# A helical minibinder on a SnoaL-like domain

The starting design is a 65-residue minibinder whose two helices lie across a sheet of its target, a SnoaL-like domain-containing protein from Alphaproteobacteria.

Target: MDAKTILSMWEKTFSEKVVYLSEHLADDLVIEFMGKDSSSQTKEEHIAWCVSDESPRIGGFKVIFEENGVAVGTHTALNPQGEGRDVMYYGKFENNKVTEWKVLVSVHNES

Starting design: SRRERNVEFFIKAAEKIIERLEEKVEEMEEEGEEEGEEAEELKEIIKLLRRFLKQLYEIKEELEN

Modelled complex:
């Protein structure tokens, strides 16, 4: 399974608010948000957030680097208030499951 | 800390990727392909990664102080 497939499932999960990728997240996965107010979500917390009314829509996926089960890239996020964000991600994959997912969220701006 | 390690990891990853992409753009310019769709897409990706890198440096400075 490659990064594009997983990102597509993530996008659908956020947009449809229906879980499409739970079996492709490792049971002990912790998703890390590395901004100035860093936080983390367990797998269960992340899934609950994705399908909630508070989660963003994501898209604009670019896979910039992919090798040996590691992908680095960017995507966009649009929160329910209409605020755009750019996200840099690092993902690690083993046995068709995401085992690491780390993101840096930035404000979408003109630069 | 985990946060410090993650920030350093992302800095190193962004720097490496930017270096590779800049080298590729330079090769395309030497071959006269700098105006193609691929070259422009790479330049936009580099610009975006440099924005992330600037933010990462700011976070790293805050963690060290």
């Amino acid at each position: 399974m490659d990064a594009k497939t997983i990102l597509s499932m993530w996008e659908k999960t956020f947009s449809e608010k229906v879980v499409y990728l739970s079996e492709h997240l490792a049971d002990d996965l912790v998703i890390e948000f590395m901004g100035k107010d860093s936080s983390s979500q367990t797998k269960e917390e992340h899934i609950a957030w994705c399908v909630s009314d508070e989660s963003p829509r994501i898209g604009g996926f670019k896979v910039i680097f992919e090798e040996n089960g590691v992908a680095v890239g960017t995507h966009t996020a649009l929160n329910p208030q209409g605020e755009g964000r750019d996200v840099m991600y690092y993902g690690k994959f083993e046995n068709n499951k995401v085992t690491e997912w780390k993101v840096l969220v930035s404000v979408h701006n003109e630069s | 800390s985990r946060r410090e390690r993650n920030v350093e990891f992302f800095i190193k990853a962004a720097e490496k990727i930017i270096e590779r992409l800049e080298e590729k753009v330079e090769e395309m310019e030497e071959e006269g392909e700098e105006e193609g769709e691929e070259a422009e897409e790479l330049k936009e990706i580099i610009k975006l990664l440099r924005r992330f890198l600037k933010q990462l440096y700011e976070i790293k400075e805050e963690l060290e102080n």

From helix 1, the binder's Phe10 rests among the target's Met34, Met88, Tyr90 and Leu104. From helix 2, its Phe52 lies against target residues 86 to 88, Leu104 and Ser106. Hydrogen bonds and salt bridges border this packing.

All structures and changes in binding described here are computed, not measured. Each step mutates the best design so far and is compared with it. Mutated residues are the binder's, and the residues they touch are the target's.

## The middle of the sheet and its borders

Step 1 puts leucine in place of Arg3, aspartate in place of Phe10 and phenylalanine in place of Glu62. Arg3 hydrogen-bonds to the Gly35 and Lys36 backbone, Phe10 packs around Met88, and Glu62 grazes Lys36. Is the variant predicted to be stronger or weaker?

Prediction: Much weaker, with no reliable placement on the target. Burying a charge among largely nonpolar side chains is costly, so Asp10 is the likeliest cause.

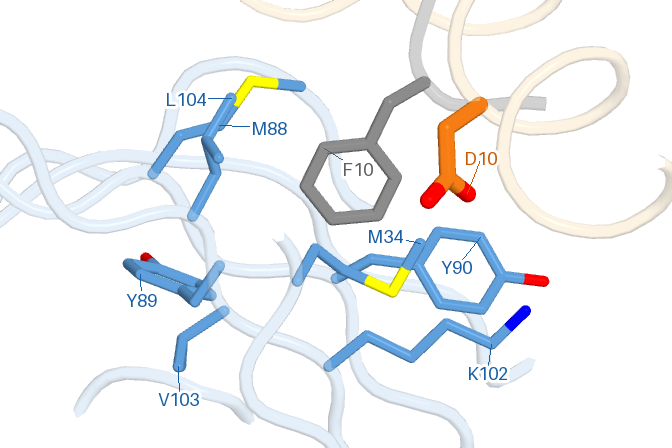
Aspartate in place of Phe10 near Met34, Met88, Tyr90 and Leu104, with the old side chain gray, the new one orange and target residues blue. Here and below, any dashes link polar atoms that lie close in one sampled model; the description keeps to bonds found in a majority of the models.

Step 2 puts lysine in place of both Arg20 and Ile45, and alanine in place of Ile59. Arg20 brushes Phe65, Ile45 packs against Ile64, and Ile59 against Gly35. What is the expected effect on binding?

Prediction: Likely impaired. Lys20 forms a salt bridge with Glu67 and Lys45 still meets Ile64, but Ala59 loses steady contact. That loss, or a positive charge near the target's Lys62, may outweigh the new bridge.

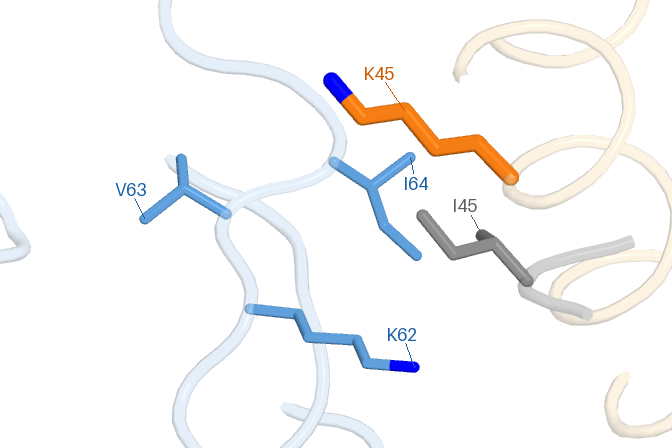
Lysine in place of Ile45, beside target Lys62 and Ile64.

Step 3 puts glutamate in place of Leu48, leucine in place of Glu58 and alanine in place of Glu62. Leu48 lies on Thr74 and Asp86, Glu58 has no steady partner, and Glu62 skims Lys36. Is this predicted to be neutral?

Prediction: No, it is very detrimental, and the binder finds no dependable position. Glu48 probably trades useful packing for repulsion from the target's Asp86.

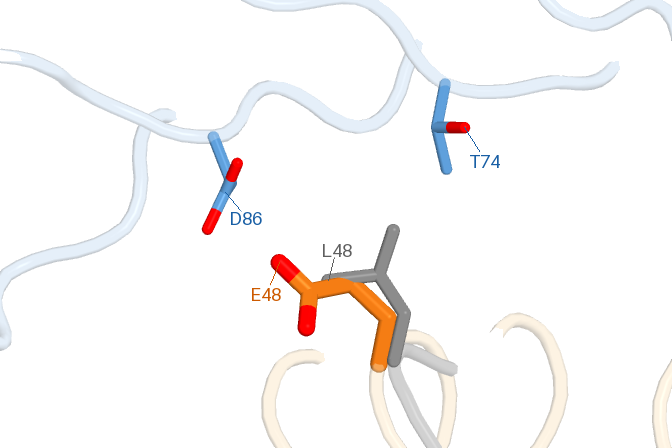
Glutamate in place of Leu48, beside target Thr74 and Asp86.

Step 4 puts asparagine in place of Phe10, which packs around Met88, and lysine in place of Arg51, which forms a salt bridge with Asp86. Is the variant expected to be a poorer binder?

Prediction: Yes, far poorer, with no trustworthy model of the complex. Lysine keeps the positive charge, so suspicion falls on Asn10, small and polar in a greasy site.

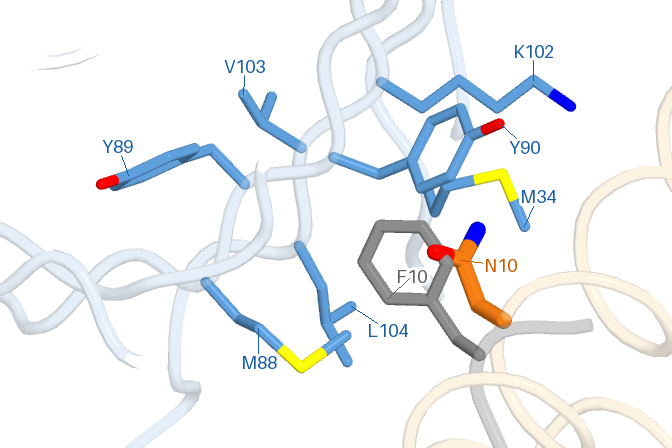
Asparagine in place of Phe10, among target Met34, Met88, Tyr90 and Leu104.

Step 5 puts tryptophan in place of Asn6, isoleucine in place of Phe52 and tyrosine in place of Ile59. Asn6 hydrogen-bonds to Glu32 and Lys102, Phe52 spans Asp86 to Ser106, and Ile59 touches Gly35. Should we expect a better or a worse binder?

Prediction: A much worse one, whose placement is uncertain. Lost hydrogen bonds, a lost flat ring and crowding from larger side chains could each contribute. The starting design remains the best so far.

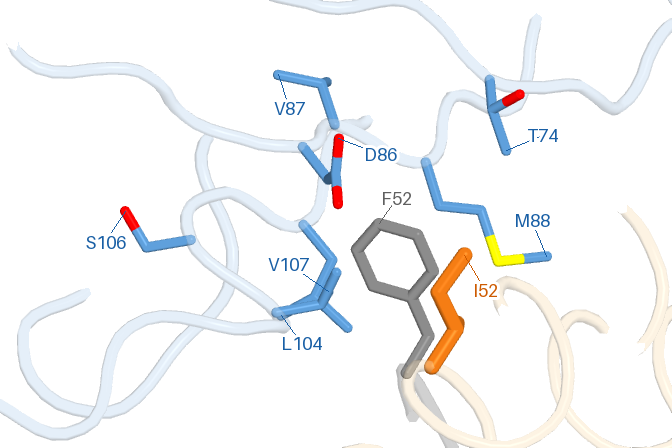
Isoleucine in place of Phe52, near target Asp86, Met88, Leu104 and Ser106.

## Around the target's Ile64, Val72 and Leu104

Step 6 puts methionine in place of Ile17, which rests on Val72, and leucine in place of Glu62, which just reaches Lys36. Is predicted binding stronger or weaker?

Prediction: Neither; it is about equivalent, and the mutations are not kept. Met17 adds Ile64 and Met88 to its contacts, and Leu62 packs against Lys36. Extra contacts evidently need not bring a gain.

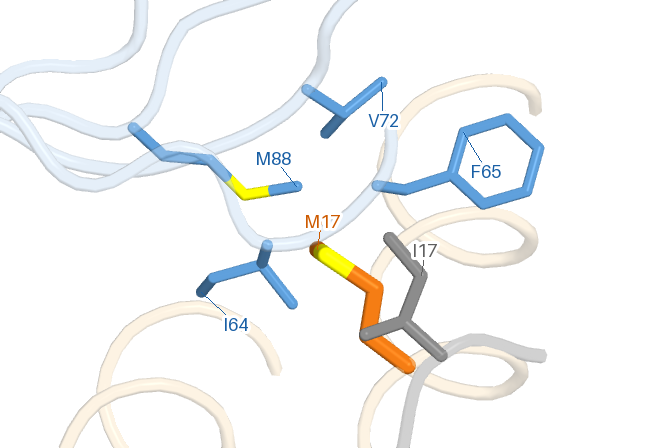
Methionine in place of Ile17, near target Ile64, Val72 and Met88.

Step 7 puts tyrosine in place of Leu21, which has no steady contact, and valine in place of Leu56, which leans on Leu104. How is binding expected to change?

Prediction: It is likely impaired. Tyr21 only grazes Ile64, and Val56 still meets Leu104. Elsewhere, the binder's Arg3 loses its bond to Lys36 and its Leu49 leaves Ile64. The helices may shift, but the contacts do not show which mutation is responsible.

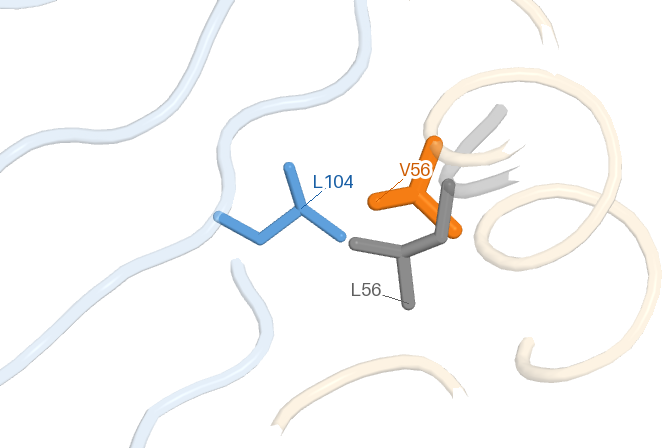
Valine in place of Leu56, beside target Leu104.

Step 8 puts leucine in place of both Phe9 and Ile17, and glutamine in place of Ile45. The old residues pack against Tyr90, Val72 and Ile64, respectively. Is the predicted effect neutral?

Prediction: No, it is strongly beneficial, and all three mutations carry forward. Each keeps its partner, while Leu9 adds Lys102, Leu17 adds Ile64 and Gln45 adds Lys62. The binder's Ala14 now meets Met88 and its Leu21 meets Ile64, though its Leu49 leaves Ile64. Helix 1 seems to settle more closely on the sheet, but no single mutation can take the credit.

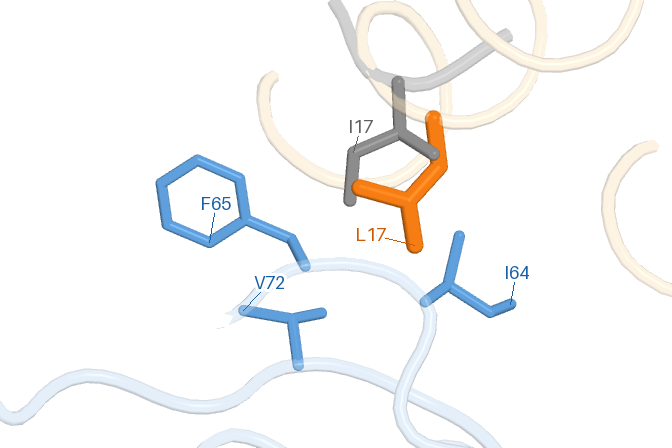
Leucine in place of Ile17, near target Ile64, Phe65 and Val72.

Step 9 puts glutamate in place of Arg3, methionine in place of Phe10 and alanine in place of Leu56. Arg3 binds the Gly35 and Lys36 backbone, Phe10 fills the site around Met88, and Leu56 touches Leu104. Is a poorer binder predicted?

Prediction: No, a roughly equivalent one, so the step 8 design stays. Met10 keeps the ring's partners except Tyr89, suggesting that a long nonpolar chain can substitute. Glu3 and Ala56 hardly touch the target, so the contacts they give up appear dispensable here.

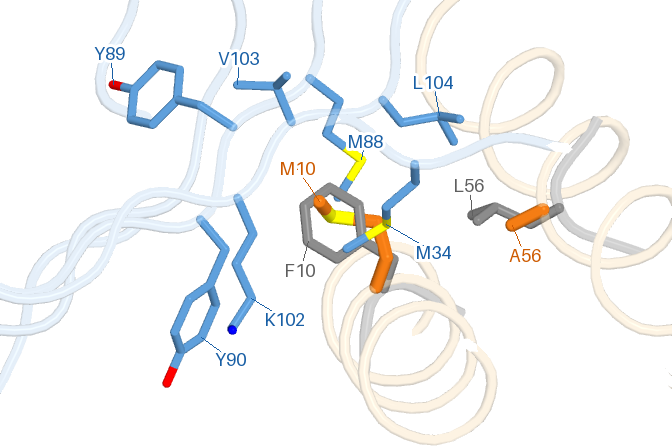
Methionine in place of Phe10 and alanine in place of Leu56, near target Met34, Met88, Tyr90 and Leu104.

Step 10 puts leucine in place of Ala13, which scarcely reaches Val72 and Met88, and phenylalanine in place of Lys16, which has no steady partner. Does the modelled binder become better or worse?

Prediction: Better, and this becomes the best design so far. Leu13 packs against Val72 and Tyr90, while Phe16 takes over packing on Phe65 from the binder's Arg20. Together they probably bury nonpolar surface that was poorly covered.

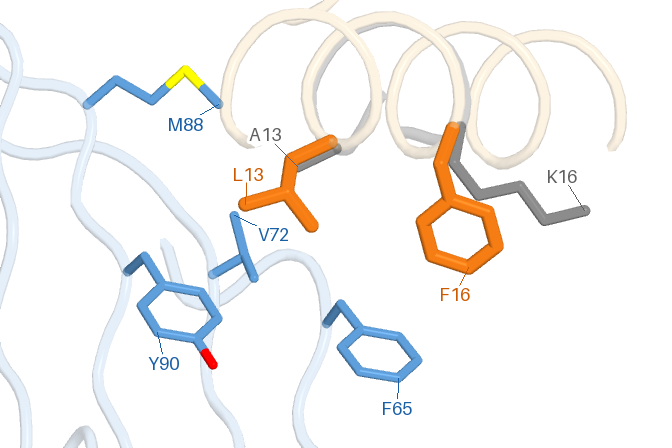
Leucine in place of Ala13 and phenylalanine in place of Lys16, near target Phe65, Val72 and Tyr90.

## The aromatic contacts and their neighbours

Step 11 puts leucine in place of Arg3, which bonds to the Gly35 and Lys36 backbone, and alanine in place of Phe10, which reaches from Met34 to Leu104. Is the expected binding stronger or weaker?

Prediction: Far weaker. Leu3 merely brushes Gly35 and Ser38, and Ala10 retains only Met34. Since step 9 tolerates losing Arg3, the emptied site at position 10 is the likelier cause.

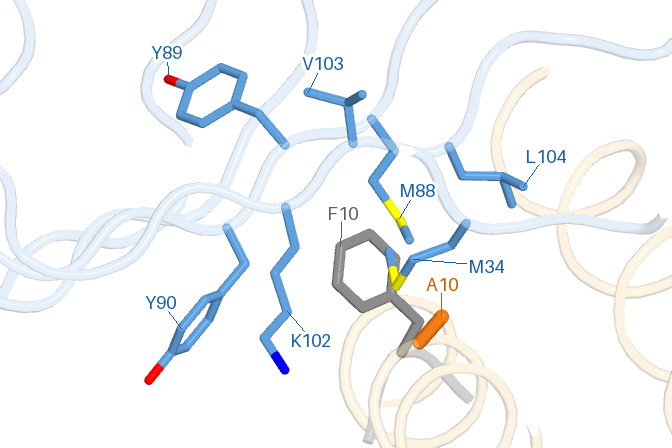
Alanine in place of Phe10, among target Met34, Met88, Tyr90 and Leu104.

Step 12 puts tyrosine in place of Phe16, methionine in place of Leu17 and serine in place of Phe52. Phe16 meets Phe65, Leu17 meets Ile64 and Val72, and Phe52 spans Asp86 to Ser106. What outcome is expected?

Prediction: Binding is likely impaired. Tyr16 and Met17 keep the old partners, with Met17 adding Met88, but Ser52 barely reaches Met88 and Leu104. Losing the ring's broad packing is the most plausible explanation.

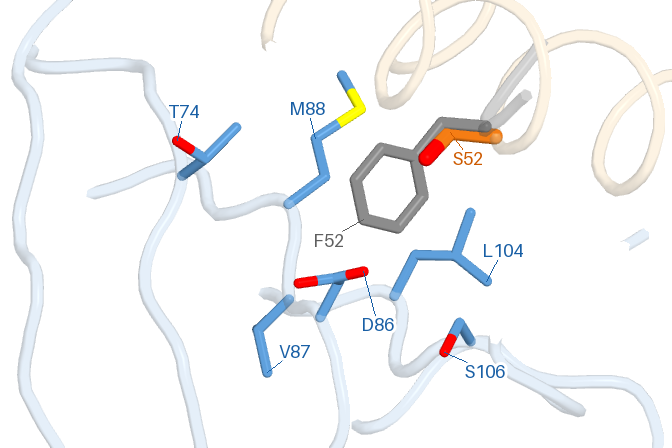
Serine in place of Phe52, near target Asp86, Met88, Leu104 and Ser106.

Step 13 puts leucine in place of Arg20 and phenylalanine in place of Gln45. In this design, Arg20 lightly touches Ile64 and Phe65, and Gln45 lightly touches Lys62 and Ile64. Is the change predicted to be neutral?

Prediction: No, it is detrimental. Leu20 makes no steady contact, while Phe45 packs on Ile64 and Thr74. The binder's Leu17 leaves Val72 and its Leu21 leaves Ile64, so the new ring may push helix 1 aside.

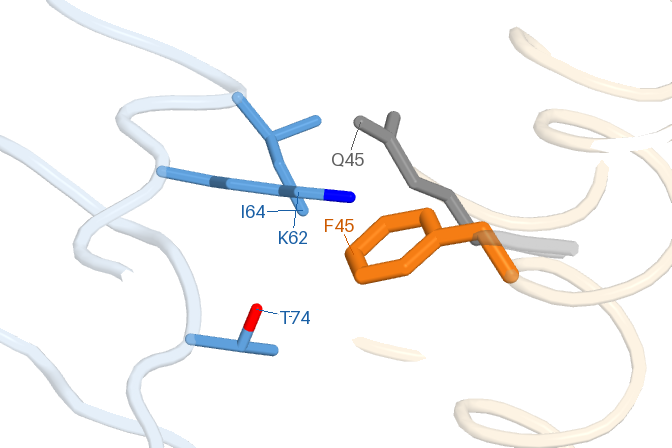
Phenylalanine in place of Gln45, near target Lys62, Ile64 and Thr74.

Step 14 puts tryptophan in place of Arg3, Val7 and Leu17. Arg3 bonds to the Gly35 and Lys36 backbone, Val7 grazes Met34, and Leu17 covers Ile64 and Val72. Is the variant predicted to bind more poorly?

Prediction: Yes, more poorly. Trp3 meets only Ser38, Trp7 packs on Met34, and Trp17 trades Val72 for Phe65. The binder's Leu9, Phe16 and Leu21 all lose contacts, suggesting that the added bulk unseats helix 1.

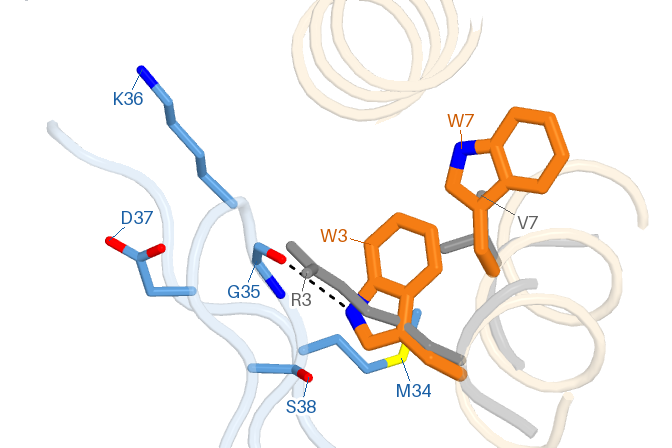
Tryptophan in place of Arg3 and Val7, beside target Met34 through Ser38.

Step 15 puts tyrosine in place of Phe10, which packs around Met88, and glutamate in place of Gln55. Gln55 packs on Leu104 and Ser106 and hydrogen-bonds to Ser106 and the Val105 backbone. Should we expect a better binder or a worse one?

Prediction: A much worse one. Tyr10 keeps much of the packing and bonds to the backbone of Met88, Tyr90 and Lys102, while Glu55 keeps only the Ser106 bond. Burying a hydroxyl may cost more than its bonds return, or losing glutamine's donor group may be to blame.

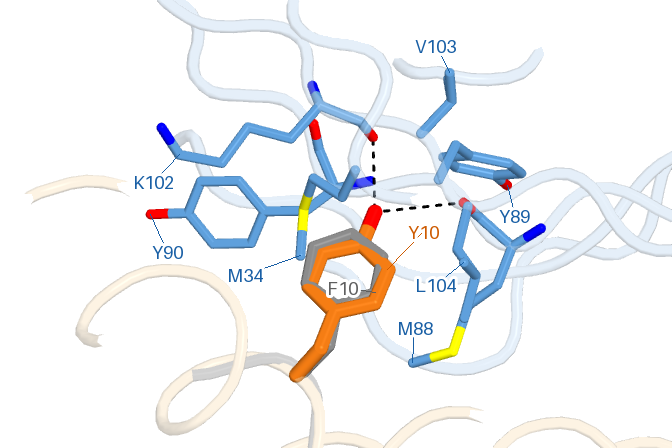
Tyrosine in place of Phe10, among target Met88, Tyr90, Lys102 and Leu104.

Step 16 puts isoleucine in place of Asn6, leucine in place of Phe10 and valine in place of Ala14. Asn6 bonds to Glu32 and Lys102, Phe10 fills its broad site, and Ala14 touches Met88. Is the predicted binding stronger or weaker?

Prediction: Weaker. Ile6 packs on Met34 and Lys102 without hydrogen bonds, Leu10 reaches only Tyr90, and Val14 stays on Met88. Leucine may lack the reach of phenylalanine or methionine, though the lost bonds could matter too.

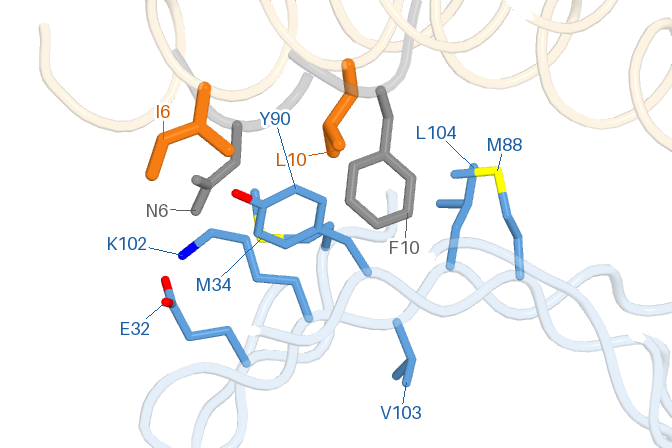
Leucine in place of Phe10 and isoleucine in place of Asn6, near target Glu32, Met34, Tyr90 and Lys102.

## The whole interface

The best design overall comes from step 10 and carries Leu9, Leu13, Phe16, Leu17 and Gln45. It is predicted to bind far better than the starting design, with a confidently modelled interface.

Final design: SRRERNVELFIKLAEFLIERLEEKVEEMEEEGEEEGEEAEELKEQIKLLRRFLKQLYEIKEELEN

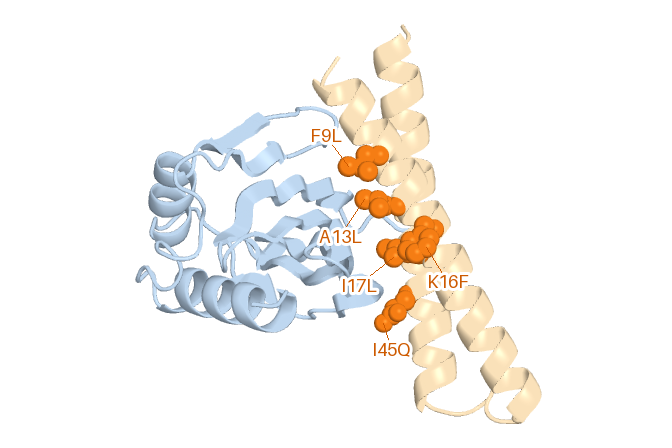
The final complex, with the target pale blue, the binder pale orange and side chains that differ from the start as orange spheres.

The predictions favor a binder anchored by nonpolar side chains at positions 10 and 52. Position 10 suits phenylalanine, or apparently methionine, against the target's Met34, Met88, Tyr90 and Leu104, and position 52 suits phenylalanine. Leucines at binder positions 9, 13 and 17, with Phe16, extend the packing across the target's Tyr90, Val72, Ile64 and Phe65, and glutamine fits position 45.

Because mutations come in groups, individual roles remain inferences. The favored designs keep the binder's Asn6 and Gln55 as hydrogen-bond partners, and its Leu48 and Arg51 beside the target's Asp86. They avoid short or polar residues at 10 and 52, negative charge at 48 and 55, and bulky rings at 17 and 45.